# Designing a Three-Helix Minibinder Against ATP Synthase Subunit Delta

## The problem this site poses

The target is bacterial ATP synthase subunit delta, part of the stalk that joins the enzyme's two halves. The site sets greasy and aromatic side chains beside lysines, an aspartate and polar loops. A binder must therefore bury hydrophobic surface while placing charge and hydrogen bonds precisely. The binder is a 65-residue, three-helix minibinder.

Every structure and every outcome here is computed, not measured: a change in binding means a change in how favorably a structure prediction model rates the variant's interface.

Target sequence: MKHKLRPKELTMALFSVSEKNQVLEEVRNALLSLSGLASTNSYFRLFFQSKKIAVDQKVDILNKLLGDQGHPLVNELVSYLNTSTALSDLKIISKLFDTMFKDNKNILSVHGTVAQNMTESEIESLRSSLGQLLGREMDITIDIDPSLIGGIKLRIDNTFLDASIQNQLQSLHSKLLQT

Starting binder sequence: MDEDEEEFRKIYRSLKEGGASPEAIKELEELLEETLEQLEDDPDDDDEARDIKEFFRILLKVLRE

In silico complex, binder last:
Amino acid sequence: MKHKLRPKELTMALFSVSEKNQVLEEVRNALLSLSGLASTNSYFRLFFQSKKIAVDQKVDILNKLLGDQGHPLVNELVSYLNTSTALSDLKIISKLFDTMFKDNKNILSVHGTVAQNMTESEIESLRSSLGQLLGREMDITIDIDPSLIGGIKLRIDNTFLDASIQNQLQSLHSKLLQT
Amino acid sequence: MDEDEEEFRKIYRSLKEGGASPEAIKELEELLEETLEQLEDDPDDDDEARDIKEFFRILLKVLRE
Repeated sequence: MKHKLRPKELTMALFSVSEKNQVLEEVRNALLSLSGLASTNSYFRLFFQSKKIAVDQKVDILNKLLGDQGHPLVNELVSYLNTSTALSDLKIISKLFDTMFKDNKNILSVHGTVAQNMTESEIESLRSSLGQLLGREMDITIDIDPSLIGGIKLRIDNTFLDASIQNQLQSLHSKLLQT
Repeated sequence: MDEDEEEFRKIYRSLKEGGASPEAIKELEELLEETLEQLEDDPDDDDEARDIKEFFRILLKVLRE
């Protein structure tokens, strides 16, 4: 097998093809599903890493097993991975693709820390309010830190964030701290 | 182990709910059986081989439920 592409190069190629075919979201979801199985399922990890199963059989099994939860482009990607590093490569590819997808769709990744647990309704209300104020879709995660005196701390986790978004969030954060 | 099996039950459920035809499910079963037979015919029966065969046996068990 010719090993000519690194995980970053594979991801860029996959993203380009997925964008041209208008299947970015499907491919992103398939990568998340495949990476998730590899992370959580010990039997799947054995299958994924095995040298005893021909690569084309692995691709065939993935296509049939995953159905709509997978994608042919993602399953074919397995044929380009080195078996010995396949799990770590998949993790790199999935994370990088997700970052490129969010940048392409102007989705902000926001990390919030609160003193007390938020209900799902409260999280959705926050997501909706931030989305309206910033004009962008939000991917919000919330952690609990009981040592906080009150309110909420917000941080953007995007790798490539422009200054105008940082200024808008700083302004919003100041507004939320007002009584 | 039981958690891994239950995850495959969820995958199978999703596959059927996603509209996989009975013919598609049968093709998956046949592919899994063929792959297991190839592994069983391989004289190299180390710990990895045993574990991979068990993986296919679990997938087939769940698929047939």

In the starting model, binder helix 1 reaches the target's L37, N41, Y43 and L65. Helix 2 covers D60, I61, K64 and L65, and helix 3 lies against Y43, L46, F47, I53 and I61. Binder acids D44 and D46, in the loop before helix 3, form salt bridges with the target's K52. Each trial modifies the current lead, which at first is this design.

## Trial 1: L31R + Q38N + D44K

Benchmarked against the current lead, the L31R + Q38N + D44K variant is predicted to rank far lower for binding, so the lead stands. On helix 2, L31 rests against the target's D60, I61 and K64; R31 keeps only a salt bridge with D60. Q38 loses its hydrogen bond to Q57 when shortened to asparagine, and K44 gives up the bridge to K52. Putting a positive charge near lysine K52 probably contributes, but the three effects cannot be separated.

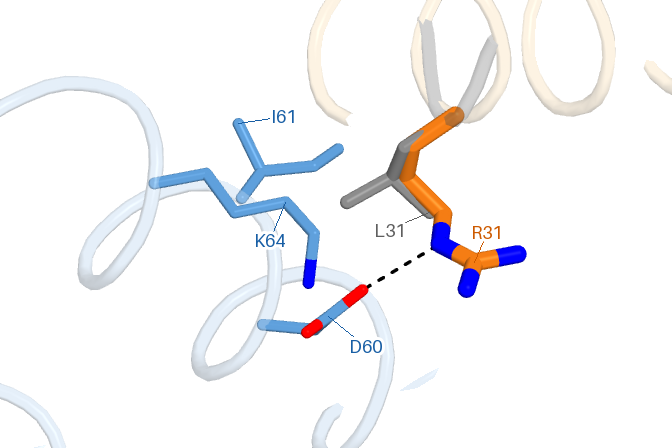
Binder L31R, with the old side chain in gray, the new one in orange and target residues D60, I61 and K64 in blue. In every panel, a dashed line is a polar contact in that particular model; a bond that most other predictions lack is treated as absent in the text.

## Trial 2: D4N + L32I

As a variant of the current lead, D4N + L32I is a weaker binder in the predictions, and it is not carried forward. At the start of helix 1, N4 keeps D4's contacts with the target's N41, Y43 and S42 and adds a hydrogen bond to the backbone of S42. On helix 2, L32 touches I61, while I32 has no steady contact. That lost hydrophobic contact is the likelier cause, though the pair was tested together.

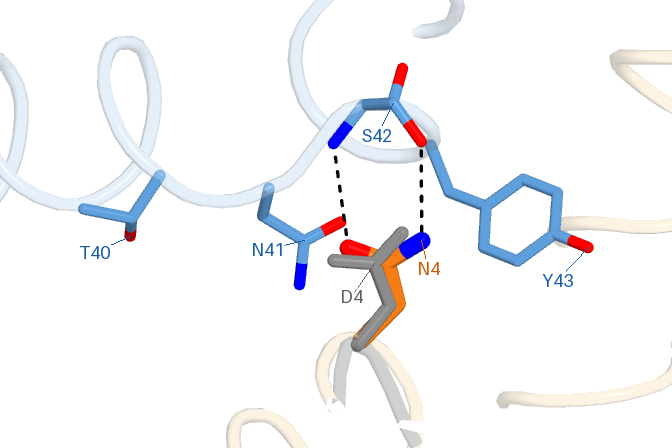
Binder D4N beside target residues T40, N41, S42 and Y43.

## Trial 3: E7T + G18S

The E7T + G18S change is predicted to help binding, and the variant becomes the current lead. On helix 1, E7 lies against the target's L37 and hydrogen-bonds to T40 and N41; T7 only grazes L37 and N41. At the end of the same helix, S18 rests against D68, which G18 hardly reached. Removing a charge from beside leucine may outweigh the lost hydrogen bonds, but the gain belongs to the pair.

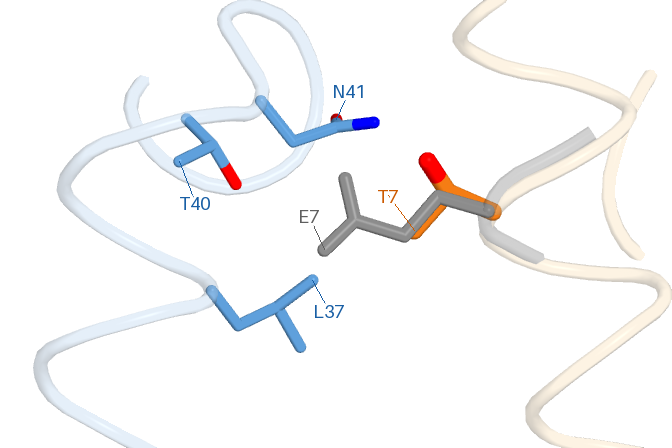
Binder E7T beside target residues L37, T40 and N41.

## Trial 4: T35A + F55M

Status of T35A + F55M: predicted affinity is much diminished versus the current lead, which is retained. On helix 2, T35 leans on the target's I61, and A35 scarcely meets it. On helix 3, F55 covers Y43, F44 and F47; M55 keeps Y43 and F47 but not F44. Both new side chains may simply fill less of the site, and the trial does not say which matters more.

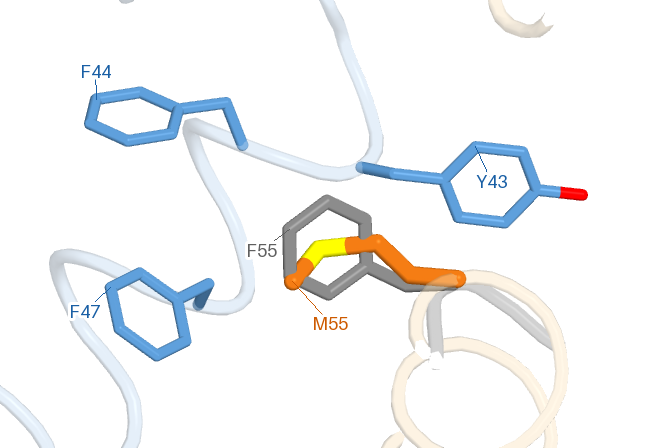
Binder F55M beside target residues Y43, F44 and F47.

## Trial 5: S18Y + F56W + L59I

The S18Y + F56W + L59I variant shows much reduced predicted binding, and the lead is unchanged. Before the change, S18 meets the target's D68, F56 sits among F47, I53 and I61, and L59 lightly touches L65. Afterward the model cannot place the binder reliably, so there are no new contacts to interpret. The added bulk of tyrosine and tryptophan may be hard to accommodate.

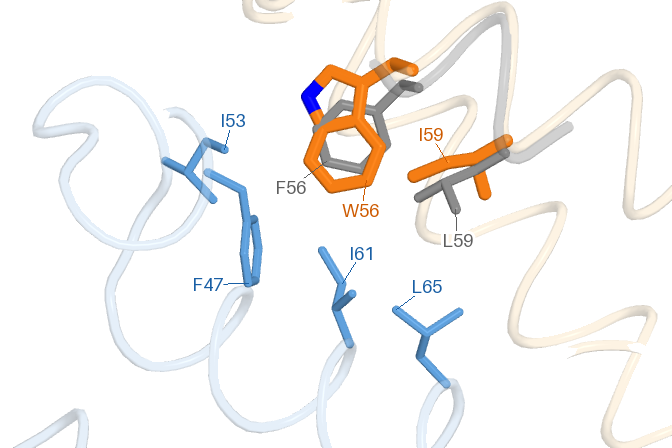
Binder F56W and L59I beside target residues F47, I53, I61 and L65.

## Trial 6: S14N + D51G + F55M

Benchmarked against the current lead, the S14N + D51G + F55M variant is predicted to rank higher for binding and becomes the new lead. N14, on helix 1, still rests against the target's Q69 but loses a hydrogen bond to it. On helix 3, G51 largely withdraws from L46, where D51 had lain, while M55 holds all three of F55's partners: Y43, F44 and F47. Taking a charge away from leucine L46 may help. F55M now appears in both a losing and a winning set, so methionine is at least compatible with this pocket, and T35A falls under more suspicion for trial 4.

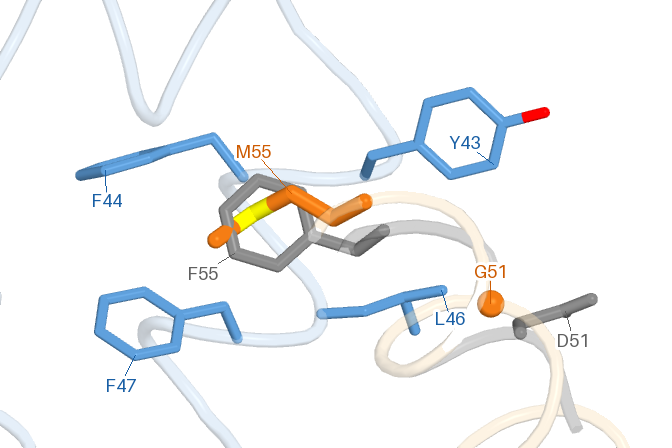
Binder F55M and D51G beside target residues Y43, F44, L46 and F47.

## Trial 7: D4N + E54D

As a variant of the current lead, D4N + E54D is predicted to be an about equally effective binder, and the lead is kept. N4 preserves the hydrogen bond to the target's N41 and the contact with Y43. On helix 3, D54 still meets Y43 as E54 did. Both swaps are close in size, which fits the flat result. The D46 salt bridge with K52 disappears without a predicted penalty overall.

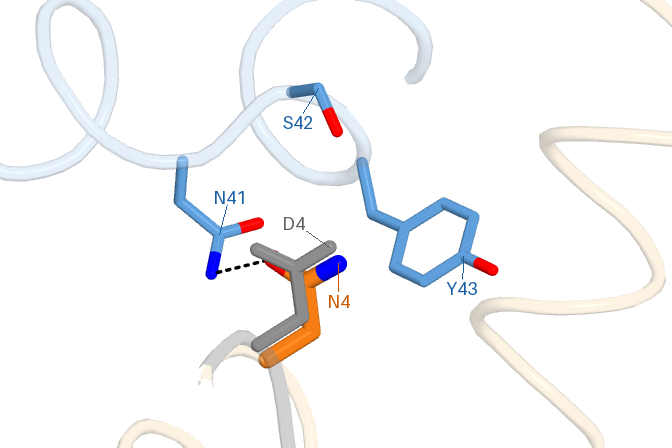
Binder D4N beside target residues N41, S42 and Y43.

## Trial 8: T7Y + F56W

The T7Y + F56W change is predicted to hurt binding badly, and it is dropped. On helix 1, Y7 gains firm contact with the target's L37 and N41, which T7 only grazed. On helix 3, W56 touches the same F47, I53 and I61 as F56, while L59 loses L65. The contact list does not account for so large a drop; strain from the bulkier rings is one possibility.

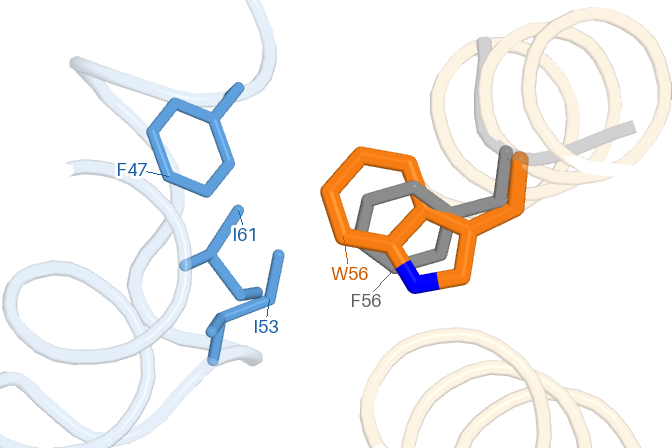
Binder F56W beside target residues F47, I53 and I61, with T7Y as the accompanying change.

## Trial 9: L15M + F56W

Status of L15M + F56W: predicted affinity is again far below the current lead, which stays. M15, on helix 1, makes light contact with the target's K64 and L65, much as L15 did, but misses G67. W56 once more keeps F47, I53 and I61, and L59 once more loses L65. Tryptophan's extra size at position 56 is the shared suspect, though it has never been tested alone.

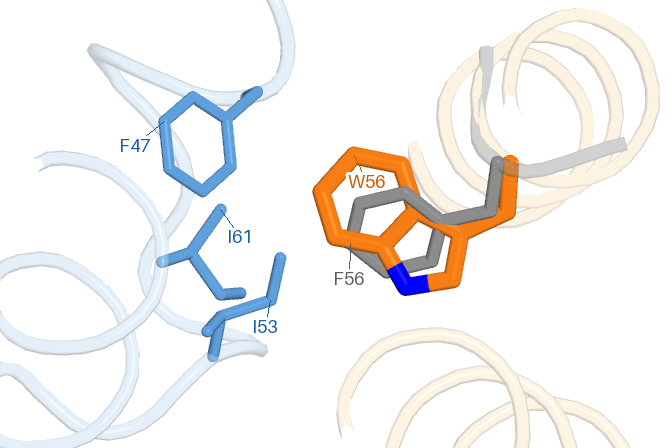
Binder F56W beside target residues F47, I53 and I61, with L15M as the accompanying change.

## Trial 10: D4N + L28A + E34R

The D4N + L28A + E34R variant shows improved predicted binding and becomes the current lead. N4 again keeps the target's N41 and Y43. On helix 2, A28 stays against K64 but gives up L65, which L15 now covers; R34, like E34, has no steady contact. S18 gains G67 and a hydrogen bond to the backbone of D68. The smaller alanine may leave room for these helix 1 contacts, but no single change can claim the gain.

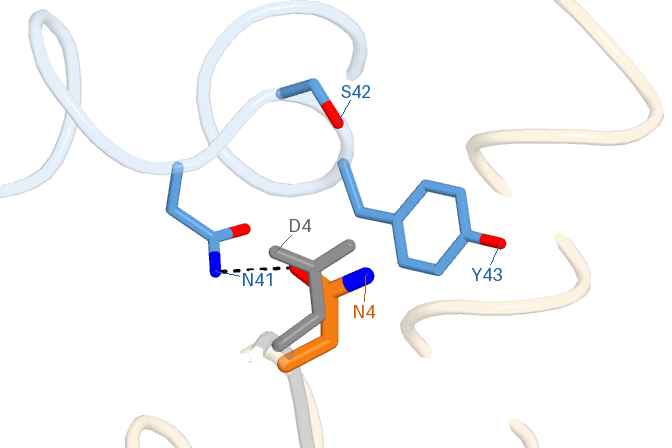
Binder D4N beside target residues N41, S42 and Y43, with L28A and E34R as the accompanying changes.

## Trial 11: L31I + Q38H + M55W

Benchmarked against the current lead, the L31I + Q38H + M55W variant is predicted to rank far lower for binding, and the lead holds. I31 exchanges the target's D60 for Q57 while keeping I61 and K64. H38 loses the hydrogen bond to Q57. W55 keeps Y43, F44 and F47, yet I11 and L15 both lose L65. The bulk of tryptophan may disturb the fit, but the lost Q57 bond is also a candidate.

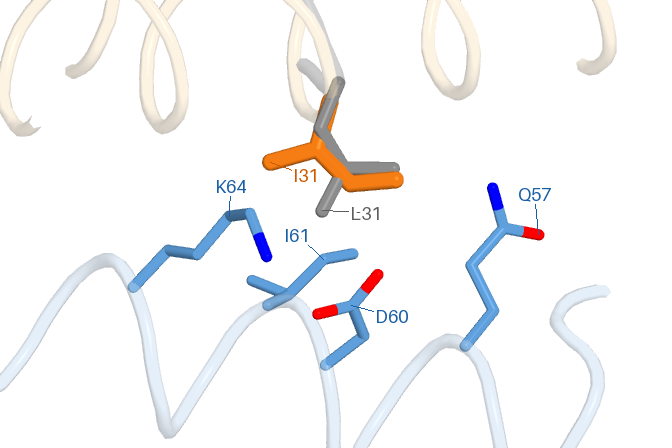
Binder L31I beside target residues Q57, D60, I61 and K64.

## Trial 12: I11M + S18K

As a variant of the current lead, I11M + S18K is predicted to be a weaker binder and is set aside. On helix 1, M11 keeps the target's L65 but loses L37. K18 forms a salt bridge with D68, at the cost of G67 and the hydrogen bond to D68's backbone. The new charge pair evidently does not make up for the rest in the model.

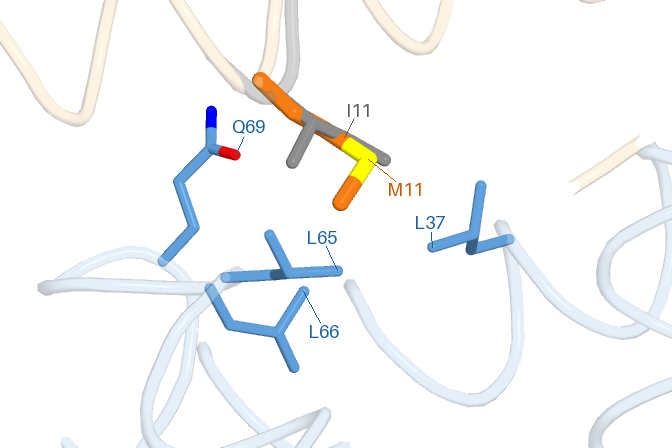
Binder I11M beside target residues L37, L65, L66 and Q69.

## Trial 13: L15F + E27R + A28L

The L15F + E27R + A28L change is predicted to hurt binding severely, leaving the lead in place. F15 moves from the target's L65 to K64, and R27 only skims K64, as E27 did. L28 recovers L65, but S18 loses G67 and its bond to D68's backbone. Added bulk at positions 15 and 28 may crowd this corner.

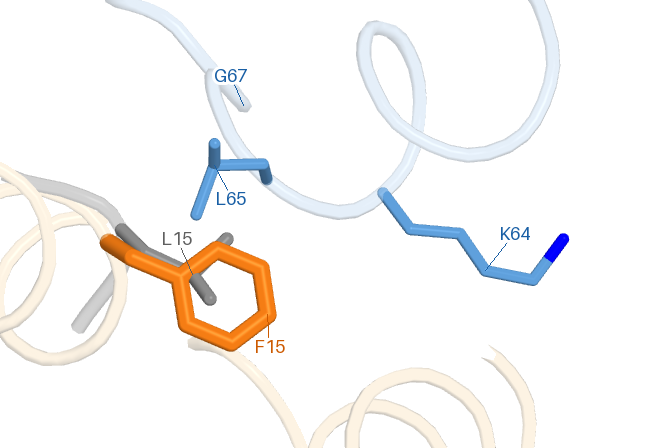
Binder L15F beside target residues K64, L65 and G67.

## Trial 14: A49G + L59N

Status of A49G + L59N: predicted affinity is greatly diminished versus the current lead, which remains. Both changes are on helix 3. G49 nearly loses the target's K52, and N59 abandons L65, a contact better suited to a greasy side chain than a polar one. I11 also loses L65. The two changes cannot be ranked against each other.

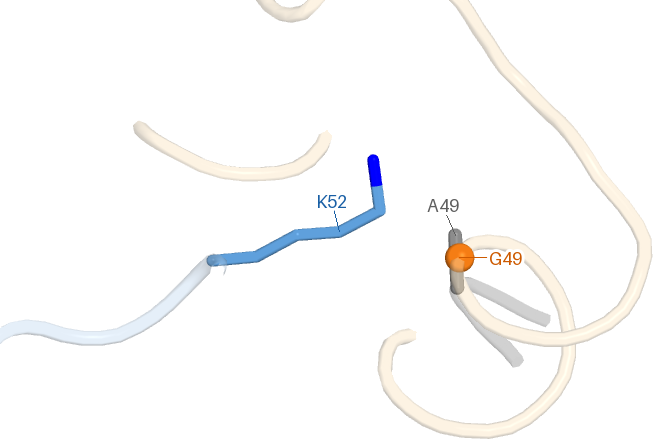
Binder A49G beside target residue K52.

## Trial 15: A28I + E54R

The A28I + E54R variant shows much reduced predicted binding and is not adopted. I28 still meets the target's K64, and R54 keeps Y43 and adds a hydrogen bond to it. Away from the changes, S18 loses G67 and the D68 backbone, and L31 loses K64. The larger side chain at 28 may crowd its surroundings, but the direct contacts do not explain the drop.

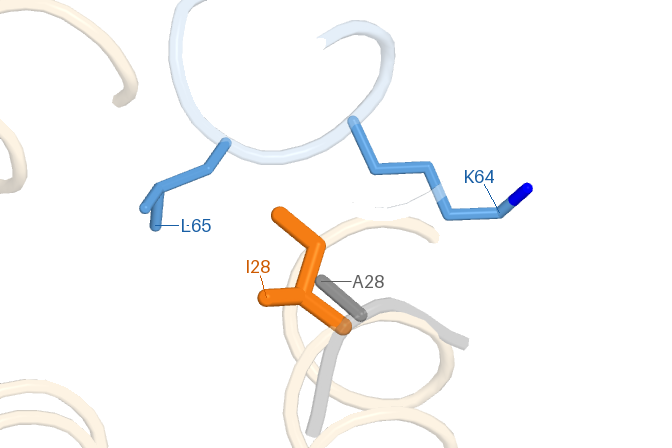
Binder A28I beside target residues K64 and L65.

## Trial 16: F8Y + I11A + L32R

Benchmarked against the current lead, the F8Y + I11A + L32R variant is predicted to rank far lower for binding, so the lead is kept. In that lead, F8 meets the target's N41 and Y43, I11 meets L37 and L65, and L32 meets L65. The variant has no dependable placement, so its contacts cannot be read. Shrinking one hydrophobic residue and charging another plausibly weakens the greasy core.

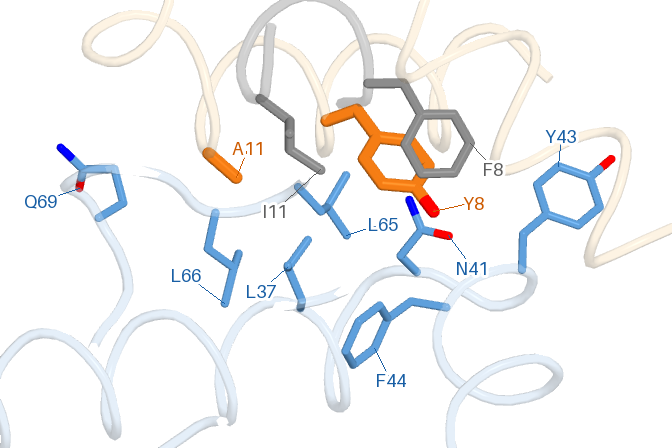
Binder F8Y and I11A beside target residues L37, N41, Y43, F44, L65, L66 and Q69.

## The best design

The best design is the lead set in trial 10, predicted to be far better than the start. It carries D4N, E7T, S14N, G18S, L28A, E34R, D51G and F55M.

Final binder sequence: MDENEETFRKIYRNLKESGASPEAIKEAEELLERTLEQLEDDPDDDDEARGIKEMFRILLKVLRE

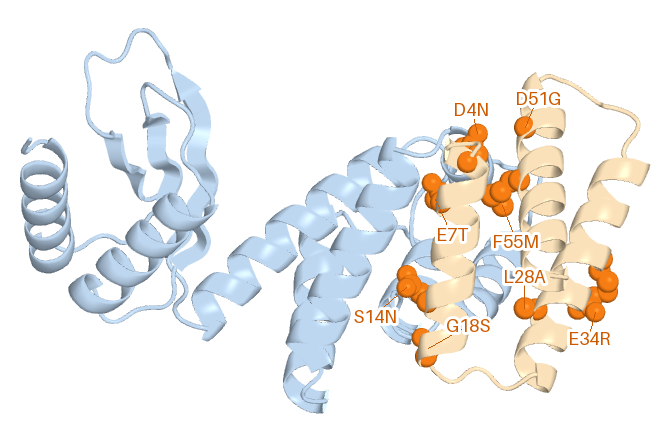
The whole final complex, with the target in pale blue, the binder in pale orange and the side chains that differ from the start as orange spheres.

## What this target wants from a binder

The predictions favor a hydrophobic core built from binder F8, I11, L15, L31, L32, F56 and L59 against the target's L37, Y43, F47, I53, I61 and L65. Position 56 gives the most repeated warning: tryptophan falls far short in all three sets that include it. Position 55 accepts methionine over Y43, F44 and F47, while tryptophan appears there only in a losing set.

Small side chains look best where helices 1 and 2 meet the target's K64 to D68 stretch. Alanine at 28 belongs to a winning set, and returning to leucine or trying isoleucine belongs to losing ones. Serine at 18 is likewise favored over tyrosine or lysine.

Polar contacts need matching partners. Asparagine or aspartate at position 4 can serve N41, and Q38 suits Q57; both sets that replace Q38 lose badly. Acids near K52 make sense by charge, though the D46 bridge seems dispensable. Charge beside leucine is best avoided, as the sets containing E7T and D51G suggest.

Most of these changes were tested in company, so the lessons are leanings to check one change at a time, and then at the bench.